Interface mutations in a minibinder against an Aliiglaciecola DUF3293 protein

The target was a DUF3293 domain-containing protein from Aliiglaciecola, and the sequence used may represent one domain of it. The site comprised an N-terminal helix and two loop regions. The binder was a 72-residue miniprotein. All structures and mutational effects described here came from computation, and none was measured in the laboratory.

Target sequence: MSIDPELLAAYKNAEYVVFSDGCFSDLTTKQQLAILVDKPSRRLQALMEKKHCKQAAFITAYNPHSVAMTESENLIAQAKLIKLLHNMGLEFIEGVGRDPQRLWPEEKSVLVLNISKQQALNLARQFRQNAIVWIEADGIGKLLLLDDQSQ

Starting binder sequence: MKTKQEIYQEVGKRVFKQLEKEGYKVRLNVYKKLAYGKMPKLYEEMDKKGKSDEEKEEKLFKLVLKEIKKAN

Co-folded model of the target and the binder:
Amino acid sequence: MSIDPELLAAYKNAEYVVFSDGCFSDLTTKQQLAILVDKPSRRLQALMEKKHCKQAAFITAYNPHSVAMTESENLIAQAKLIKLLHNMGLEFIEGVGRDPQRLWPEEKSVLVLNISKQQALNLARQFRQNAIVWIEADGIGKLLLLDDQSQ
Amino acid sequence: MKTKQEIYQEVGKRVFKQLEKEGYKVRLNVYKKLAYGKMPKLYEEMDKKGKSDEEKEEKLFKLVLKEIKKAN
Repeated sequence: MSIDPELLAAYKNAEYVVFSDGCFSDLTTKQQLAILVDKPSRRLQALMEKKHCKQAAFITAYNPHSVAMTESENLIAQAKLIKLLHNMGLEFIEGVGRDPQRLWPEEKSVLVLNISKQQALNLARQFRQNAIVWIEADGIGKLLLLDDQSQ
Repeated sequence: MKTKQEIYQEVGKRVFKQLEKEGYKVRLNVYKKLAYGKMPKLYEEMDKKGKSDEEKEEKLFKLVLKEIKKAN
């Protein structure tokens, strides 16, 4: 693996937060569901079952190549990601990636439902991201790195 | 009195603002490496010595700024 161990630790310790049960028509309650890498989550599993979802990816367009961009630039990039998801017919739930100790700024993100692993990796590459969180029906998020040995 | 998280957040704000003003490209991977390496070590050292919140912020700010500039 070519990734720096401290950087890998930052990705693994991050909270990948999904806002509410993801239903925008349910305007009465907003809850946060934190996906922790390699940790089982019954709430995430239940959300996926409710959405009839066997696989999902947590993706952002923020800060391509891990270079900090302005909030305006990041919002433009995130809007492009969201428009592309709509064009692909993919349902998503809004969220944020954040450090539990606030060591780096939050990144607006989406949990994309019923996306294939290859589609998720292609989107991440298009938006120049180093990693995504991949989730299957067991409700366990796995970190996928895009700069690995895919030569 | 500030928590560790509040100190870290203030350091981050100051670092990003200063680097933007000076025209540096902020490489988040360098910042994240510091956040999981040298920053907590320095924070713990200062906390054990009873340093003030202001001194902790200032020393962390200087450390992070120096290391990010070095990596550019």

In the starting model, the binder's first helix lay along the target loop from P100 to P105. Its connecting loop and the start of its second helix paired backbone to backbone with target S66 and A68. The rest of the second helix met target D99, L103, W104 and the N-terminal helix. Each design was compared with the template, meaning the best design up to that point. All mutations are in the binder.

1. Q5->E, K25->E and Y36->R together were predicted to be deleterious. In the template, Q5 had hydrogen-bonded to the backbone of target P100, K25 had rested on target V67, and Y36 had lain against the target's N-terminal helix while hydrogen-bonding to its D99. The variant could not be placed reliably on the target, so the effects of these three charge changes could not be separated.

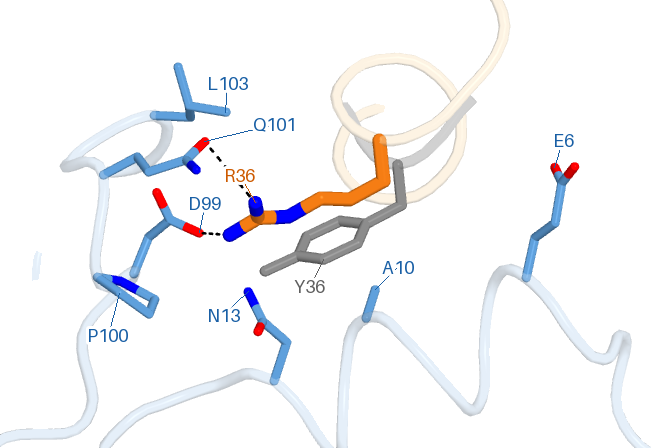
Y36->R near target E6, A10, D99 and L103, with the old side chain in gray, the new one in orange and target residues in blue. Throughout, dashed lines are the polar contacts of just the one model drawn; only those that persist from model to model count as bonds in the text.

2. Y8->F with L28->H was predicted to be neutral. F8 kept the contact with target L103, which evidently did not need the tyrosine hydroxyl. Binder L28 had nestled among target N63, S66, V67 and A68, whereas histidine touched N63 and P105, and the backbone hydrogen bonds to target S66 and A68 disappeared. New bonds may have compensated, including a salt bridge from binder K25 to target E73. The template was unchanged.

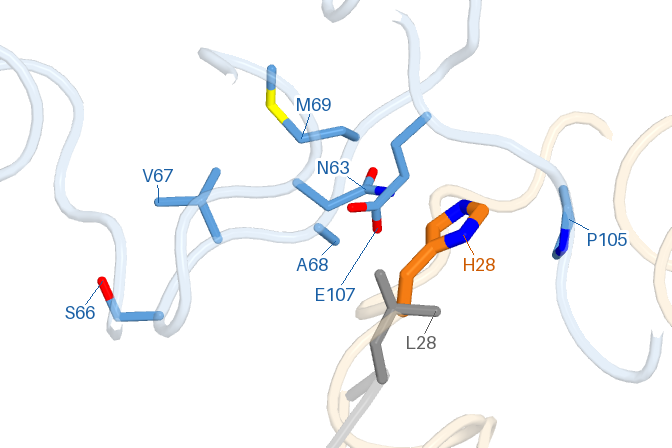
L28->H beside target N63, S66, A68 and P105.

3. The combination of V26->I, L28->F and Y36->F was predicted to destabilize the complex, and no dependable binding mode emerged. The first two mutations enlarged the residues whose backbones had paired with target A68 and S66, while the third removed the hydroxyl that could bond to target D99. Crowding, loss of that bond, or both could have been responsible.

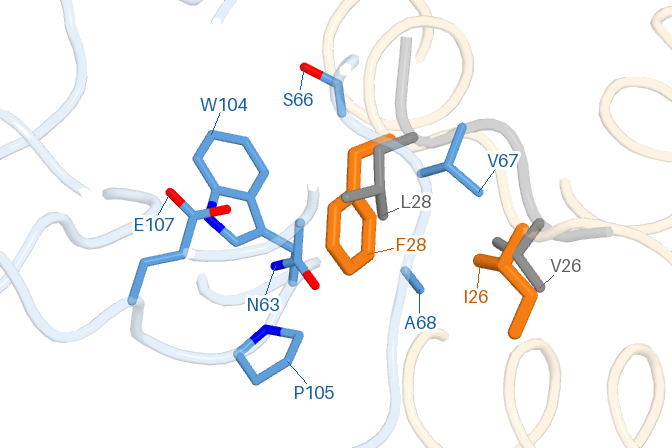
L28->F and V26->I near target N63, S66, V67 and A68.

4. With Q5->T and N29->Y, computed binding went down. Binder Q5 had reached target P100 and Q101, and N29, early in the second helix, had touched target L7. Threonine may have been too short for the first role or tyrosine too large for the second, but the model was too uncertain to tell.

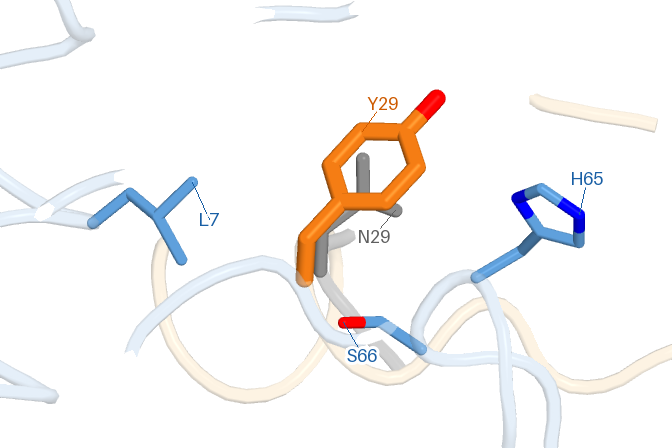
N29->Y near target L7, H65 and S66.

5. K17->D, E20->V and N72->L were predicted to be strongly beneficial. None of the original residues had made steady contact with the target. The binder now shifted, with D17 lying against target T70 and hydrogen-bonding to the backbone of E71, and V20 covering target A68, M69 and T70. Aspartate is well suited to accepting a bond from an exposed backbone amide at the start of a helix, and valine offers a compact nonpolar surface, so this new patch probably explained the gain. Binder Q5, Y8 and Q9 also made new contacts with target R102. L72 stayed out of the interface, but all three mutations entered the new template.

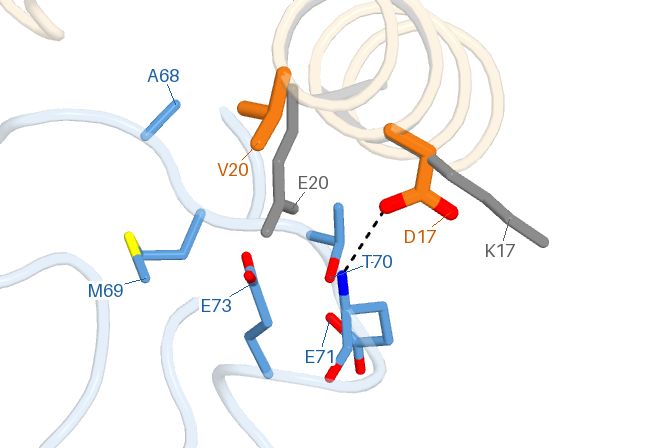
E20->V and K17->D near target A68, M69, T70 and E71, with the old binder laid onto the new pose.

6. Computed binding fell sharply with K13->W and D17->Y. Binder K13 had only grazed target P105, while D17 had supplied the bond to the backbone of target E71. No credible complex was obtained. Tyrosine probably could not reproduce the short aspartate's geometry, although the bulky tryptophan may also have interfered.

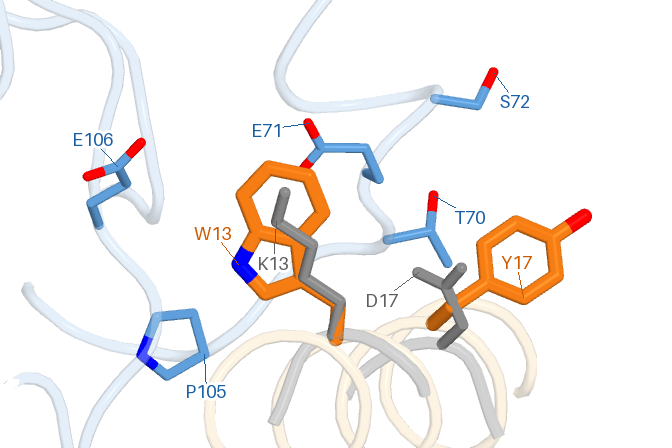
D17->Y and K13->W near target T70, E71 and P105, with the variant laid onto the earlier design's pose.

7. Q5->E with K51->L was predicted to stabilize the complex. Binder residue 5 rested on target R102 both before and after, and residue 51, in a loop, had no steady contact in either form. The contacts therefore did not explain the gain. A negative charge beside the arginine was a plausible contributor, though no salt bridge was seen. Both mutations were carried forward.

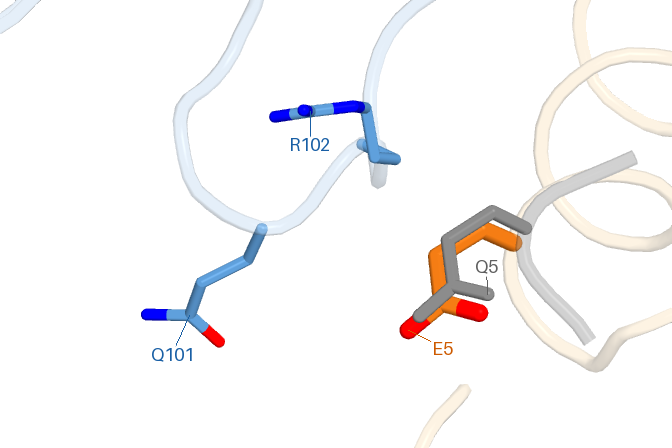
Q5->E beside target Q101 and R102.

8. E5->L and Y36->F were predicted to be strongly deleterious. Leucine lost the contact with target R102, and phenylalanine, though still touching target Q101 and L103, lost the hydrogen bond to D99. The binder moved, separating its Y8 from target R102 and L103 and breaking the bond from its Q9 to the R102 backbone. Each mutation had removed a polar group beside a charged partner, and either could have mattered.

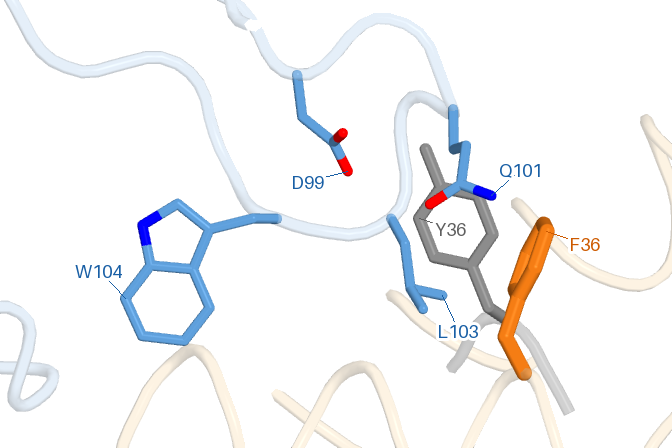
Y36->F near target D99, Q101, L103 and W104.

9. Computed binding went up with R27->P and N29->G. Proline, like the arginine before it, only brushed target S66 and V67. Glycine gave up the asparagine's hydrogen bond to target D4 and most of its contact with L7. Farther along the second helix, however, binder K33 met target E6, A35 met target L103, and Y36 gained a hydrogen bond to target W104, while binder V20 lost target A68. A stiffer loop or the smaller residue 29 may have let the helix settle more favorably. This design became the template.

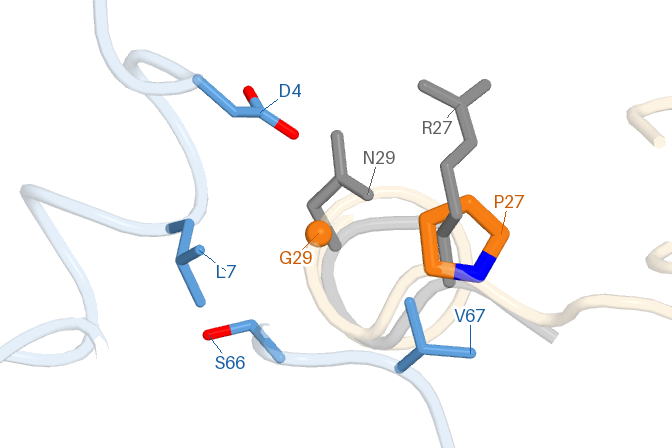
N29->G and R27->P near target D4, L7, S66 and V67.

10. The pair E5->D and Q9->R was predicted to destabilize the complex severely. D5 still touched target R102, so the visible change centered on binder position 9. Glutamine there had hydrogen-bonded to the backbone of target R102, W104 and E106 and lain against P105, but arginine made only glancing contact. A glutamine amide both donates and accepts hydrogen bonds, which the longer, donor-only arginine probably could not mimic. Binder Y36 also lost its bond to target W104.

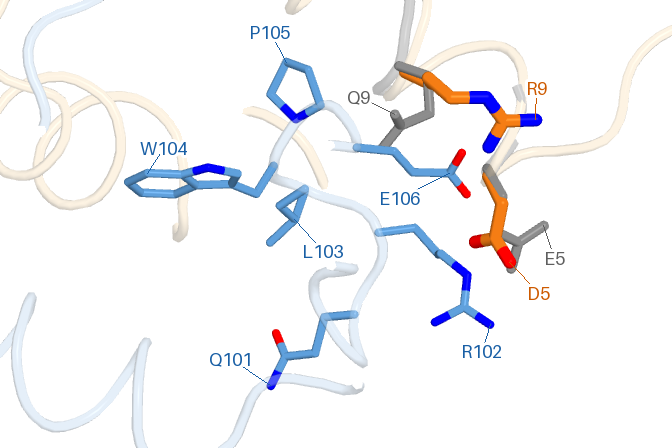
Q9->R and E5->D along the target loop from Q101 to E106.

11. F16->L, Y36->R and K49->E left computed binding about the same. L16 retained the phenylalanine's contacts with target A68 and P105. R36 lost the tyrosine's bond to target W104, but formed a salt bridge with D99, hydrogen-bonded to Q101 and stayed against L103. Binder residue 49 remained outside the interface, and the template was kept. Since Q5->E and Y36->R had now each been tolerated, K25->E became a suspect in design 1, although that template had been different.

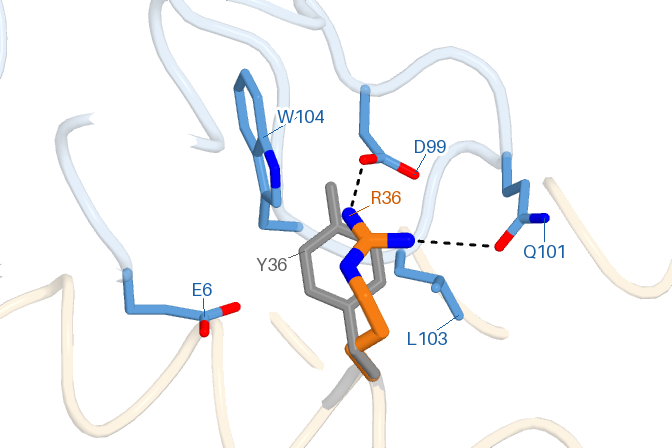
Y36->R near target D99, Q101, L103 and W104.

12. A large drop in computed binding followed K13->H and F16->Y. In the template, both binder residues had leaned on target P105, and F16 also on A68. The variant had no trustworthy placement. A hydroxyl may have been unwelcome between these nonpolar residues, or histidine may have been a poor substitute for lysine's flexible chain.

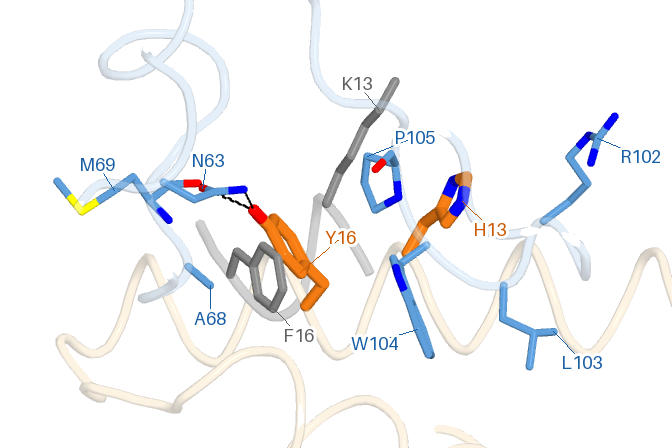
F16->Y and K13->H near target A68, M69, W104 and P105.

13. E5->F, Y8->K and F16->Y were predicted to be highly deleterious. The binder shifted, and its residue 5 left target R102 for Q101. K8 lost the ring's packing against target R102 and L103, while Y16 lost target P105 and scarcely reached A68. The bonds from binder Q9 to target W104 and E106 broke as well. New contacts, including a salt bridge from binder K33 to target D4, apparently could not offset this disruption along the first helix.

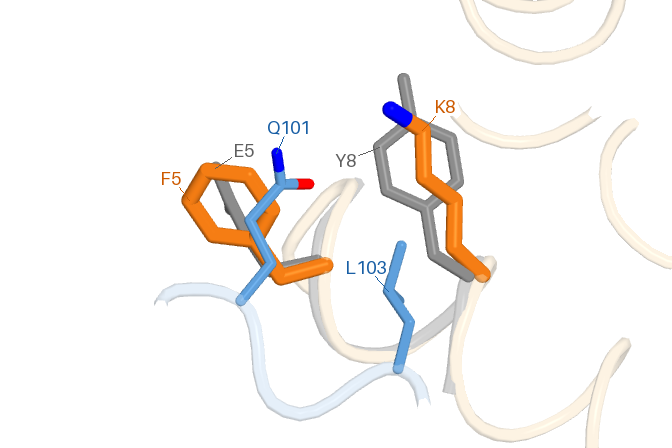
E5->F and Y8->K near target Q101 and L103, with the old binder laid onto the new pose.

14. For E5->R with V26->A, computed binding went down steeply, and the binder's position became uncertain. The first mutation put a positive charge where glutamate had met target R102, which could have caused repulsion. The second trimmed a side chain that had covered target A68. Neither was tested alone.

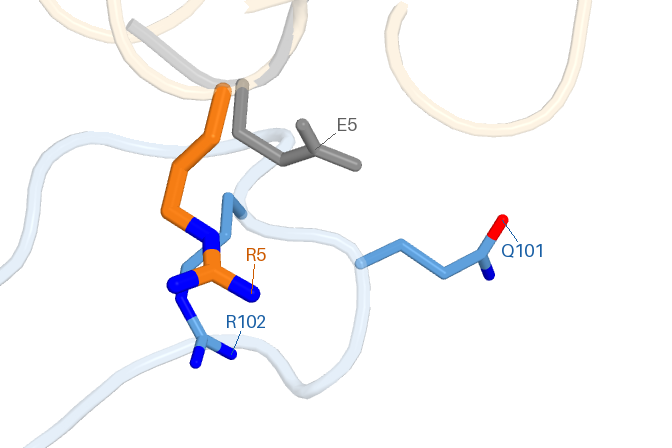
E5->R near target Q101 and R102, with the variant laid onto the earlier design's pose.

15. Q9->N and G29->Y were predicted to destabilize the complex greatly. Asparagine kept the bond to the backbone of target E106 but lost those to R102 and W104, suggesting that the same amide on a shorter chain could not span the loop. Y29 gained a hydrogen bond to target D4, yet binder V26, K32 and Y36 lost interactions with target A68, A10 and W104, respectively. The added bulk may have undone the fit reached in design 9.

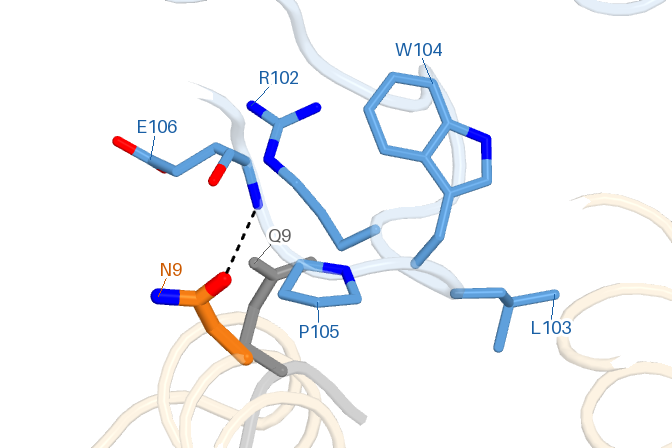
Q9->N beside target R102, W104, P105 and E106.

16. D17->E with V20->S was predicted to be markedly deleterious, and gave no convincing model of the complex. Glutamate preserved the charge but lengthened the binder side chain that had bonded to the backbone of target E71. Serine removed the nonpolar surface that had covered target M69 and T70. The result supported the importance of this patch without distinguishing the two positions.

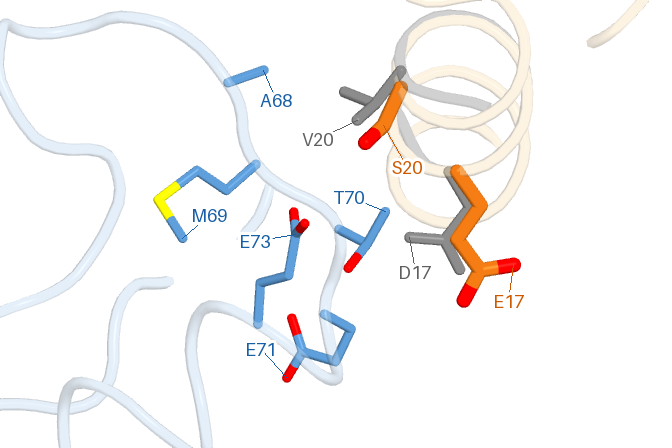
V20->S and D17->E near target M69, T70 and E71, with the variant laid onto the earlier design's pose.

17. Y8->V and K33->H lowered computed binding substantially. Binder Y8 had spread across target R102 and L103, and K33 had lain against target E6. Valine lacked the ring's reach, and histidine lacked lysine's length and dependable positive charge. Either might explain the loss, as the variant could not be positioned with confidence.

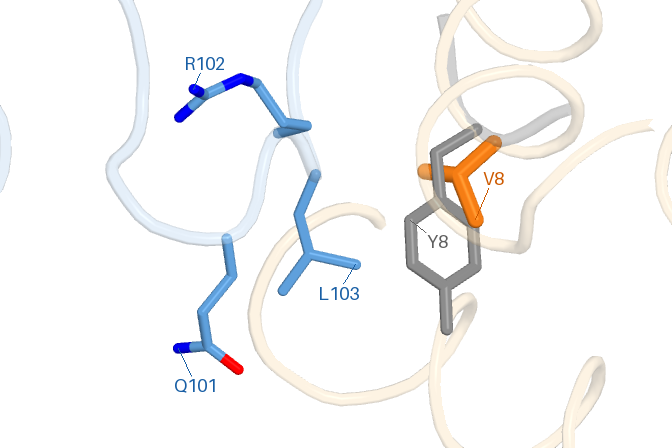
Y8->V near target Q101, R102 and L103, with the variant laid onto the earlier design's pose.

Design 9 was the best overall, with a confidently modelled interface and far better predicted binding than the start. It carried Q5->E, K17->D, E20->V, R27->P, N29->G, K51->L and N72->L.

Final binder sequence: MKTKEEIYQEVGKRVFDQLVKEGYKVPLGVYKKLAYGKMPKLYEEMDKKGLSDEEKEEKLFKLVLKEIKKAL

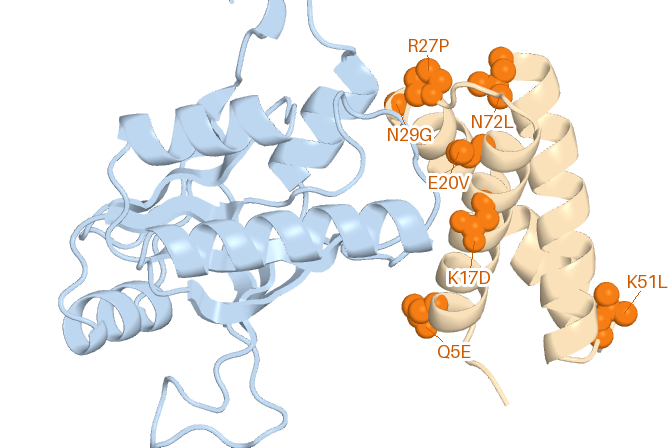
The final complex, with the target in pale blue, the binder in pale orange and side chains that differ from the start as orange spheres.

Because mutations always came in groups, the preferences at single positions remained inferences. On the binder's first helix, the predictions favored side chains matched in length to the target's exposed backbone: glutamine at 9 for the R102 to E106 loop, and aspartate at 17 for E71. They also favored glutamate at 5 beside target R102, an aromatic ring at 8 over L103, lysine at 13 against P105, phenylalanine or leucine at 16 between A68 and P105, and valine at 20 on M69 and T70.

In the binder's loop and second helix, the best model kept V26 and L28 paired with the backbone of target A68 and S66, with proline at 27, glycine at 29 and lysines at 25, 32 and 33. Position 36 appeared to need a side chain able to bond to target D99, either tyrosine or arginine. The predictions argued against nonpolar or positive residues at 5, small or charged residues at 8, different lengths at 9 or 17, serine at 20, tyrosine at 16 or 29, and phenylalanine at 36.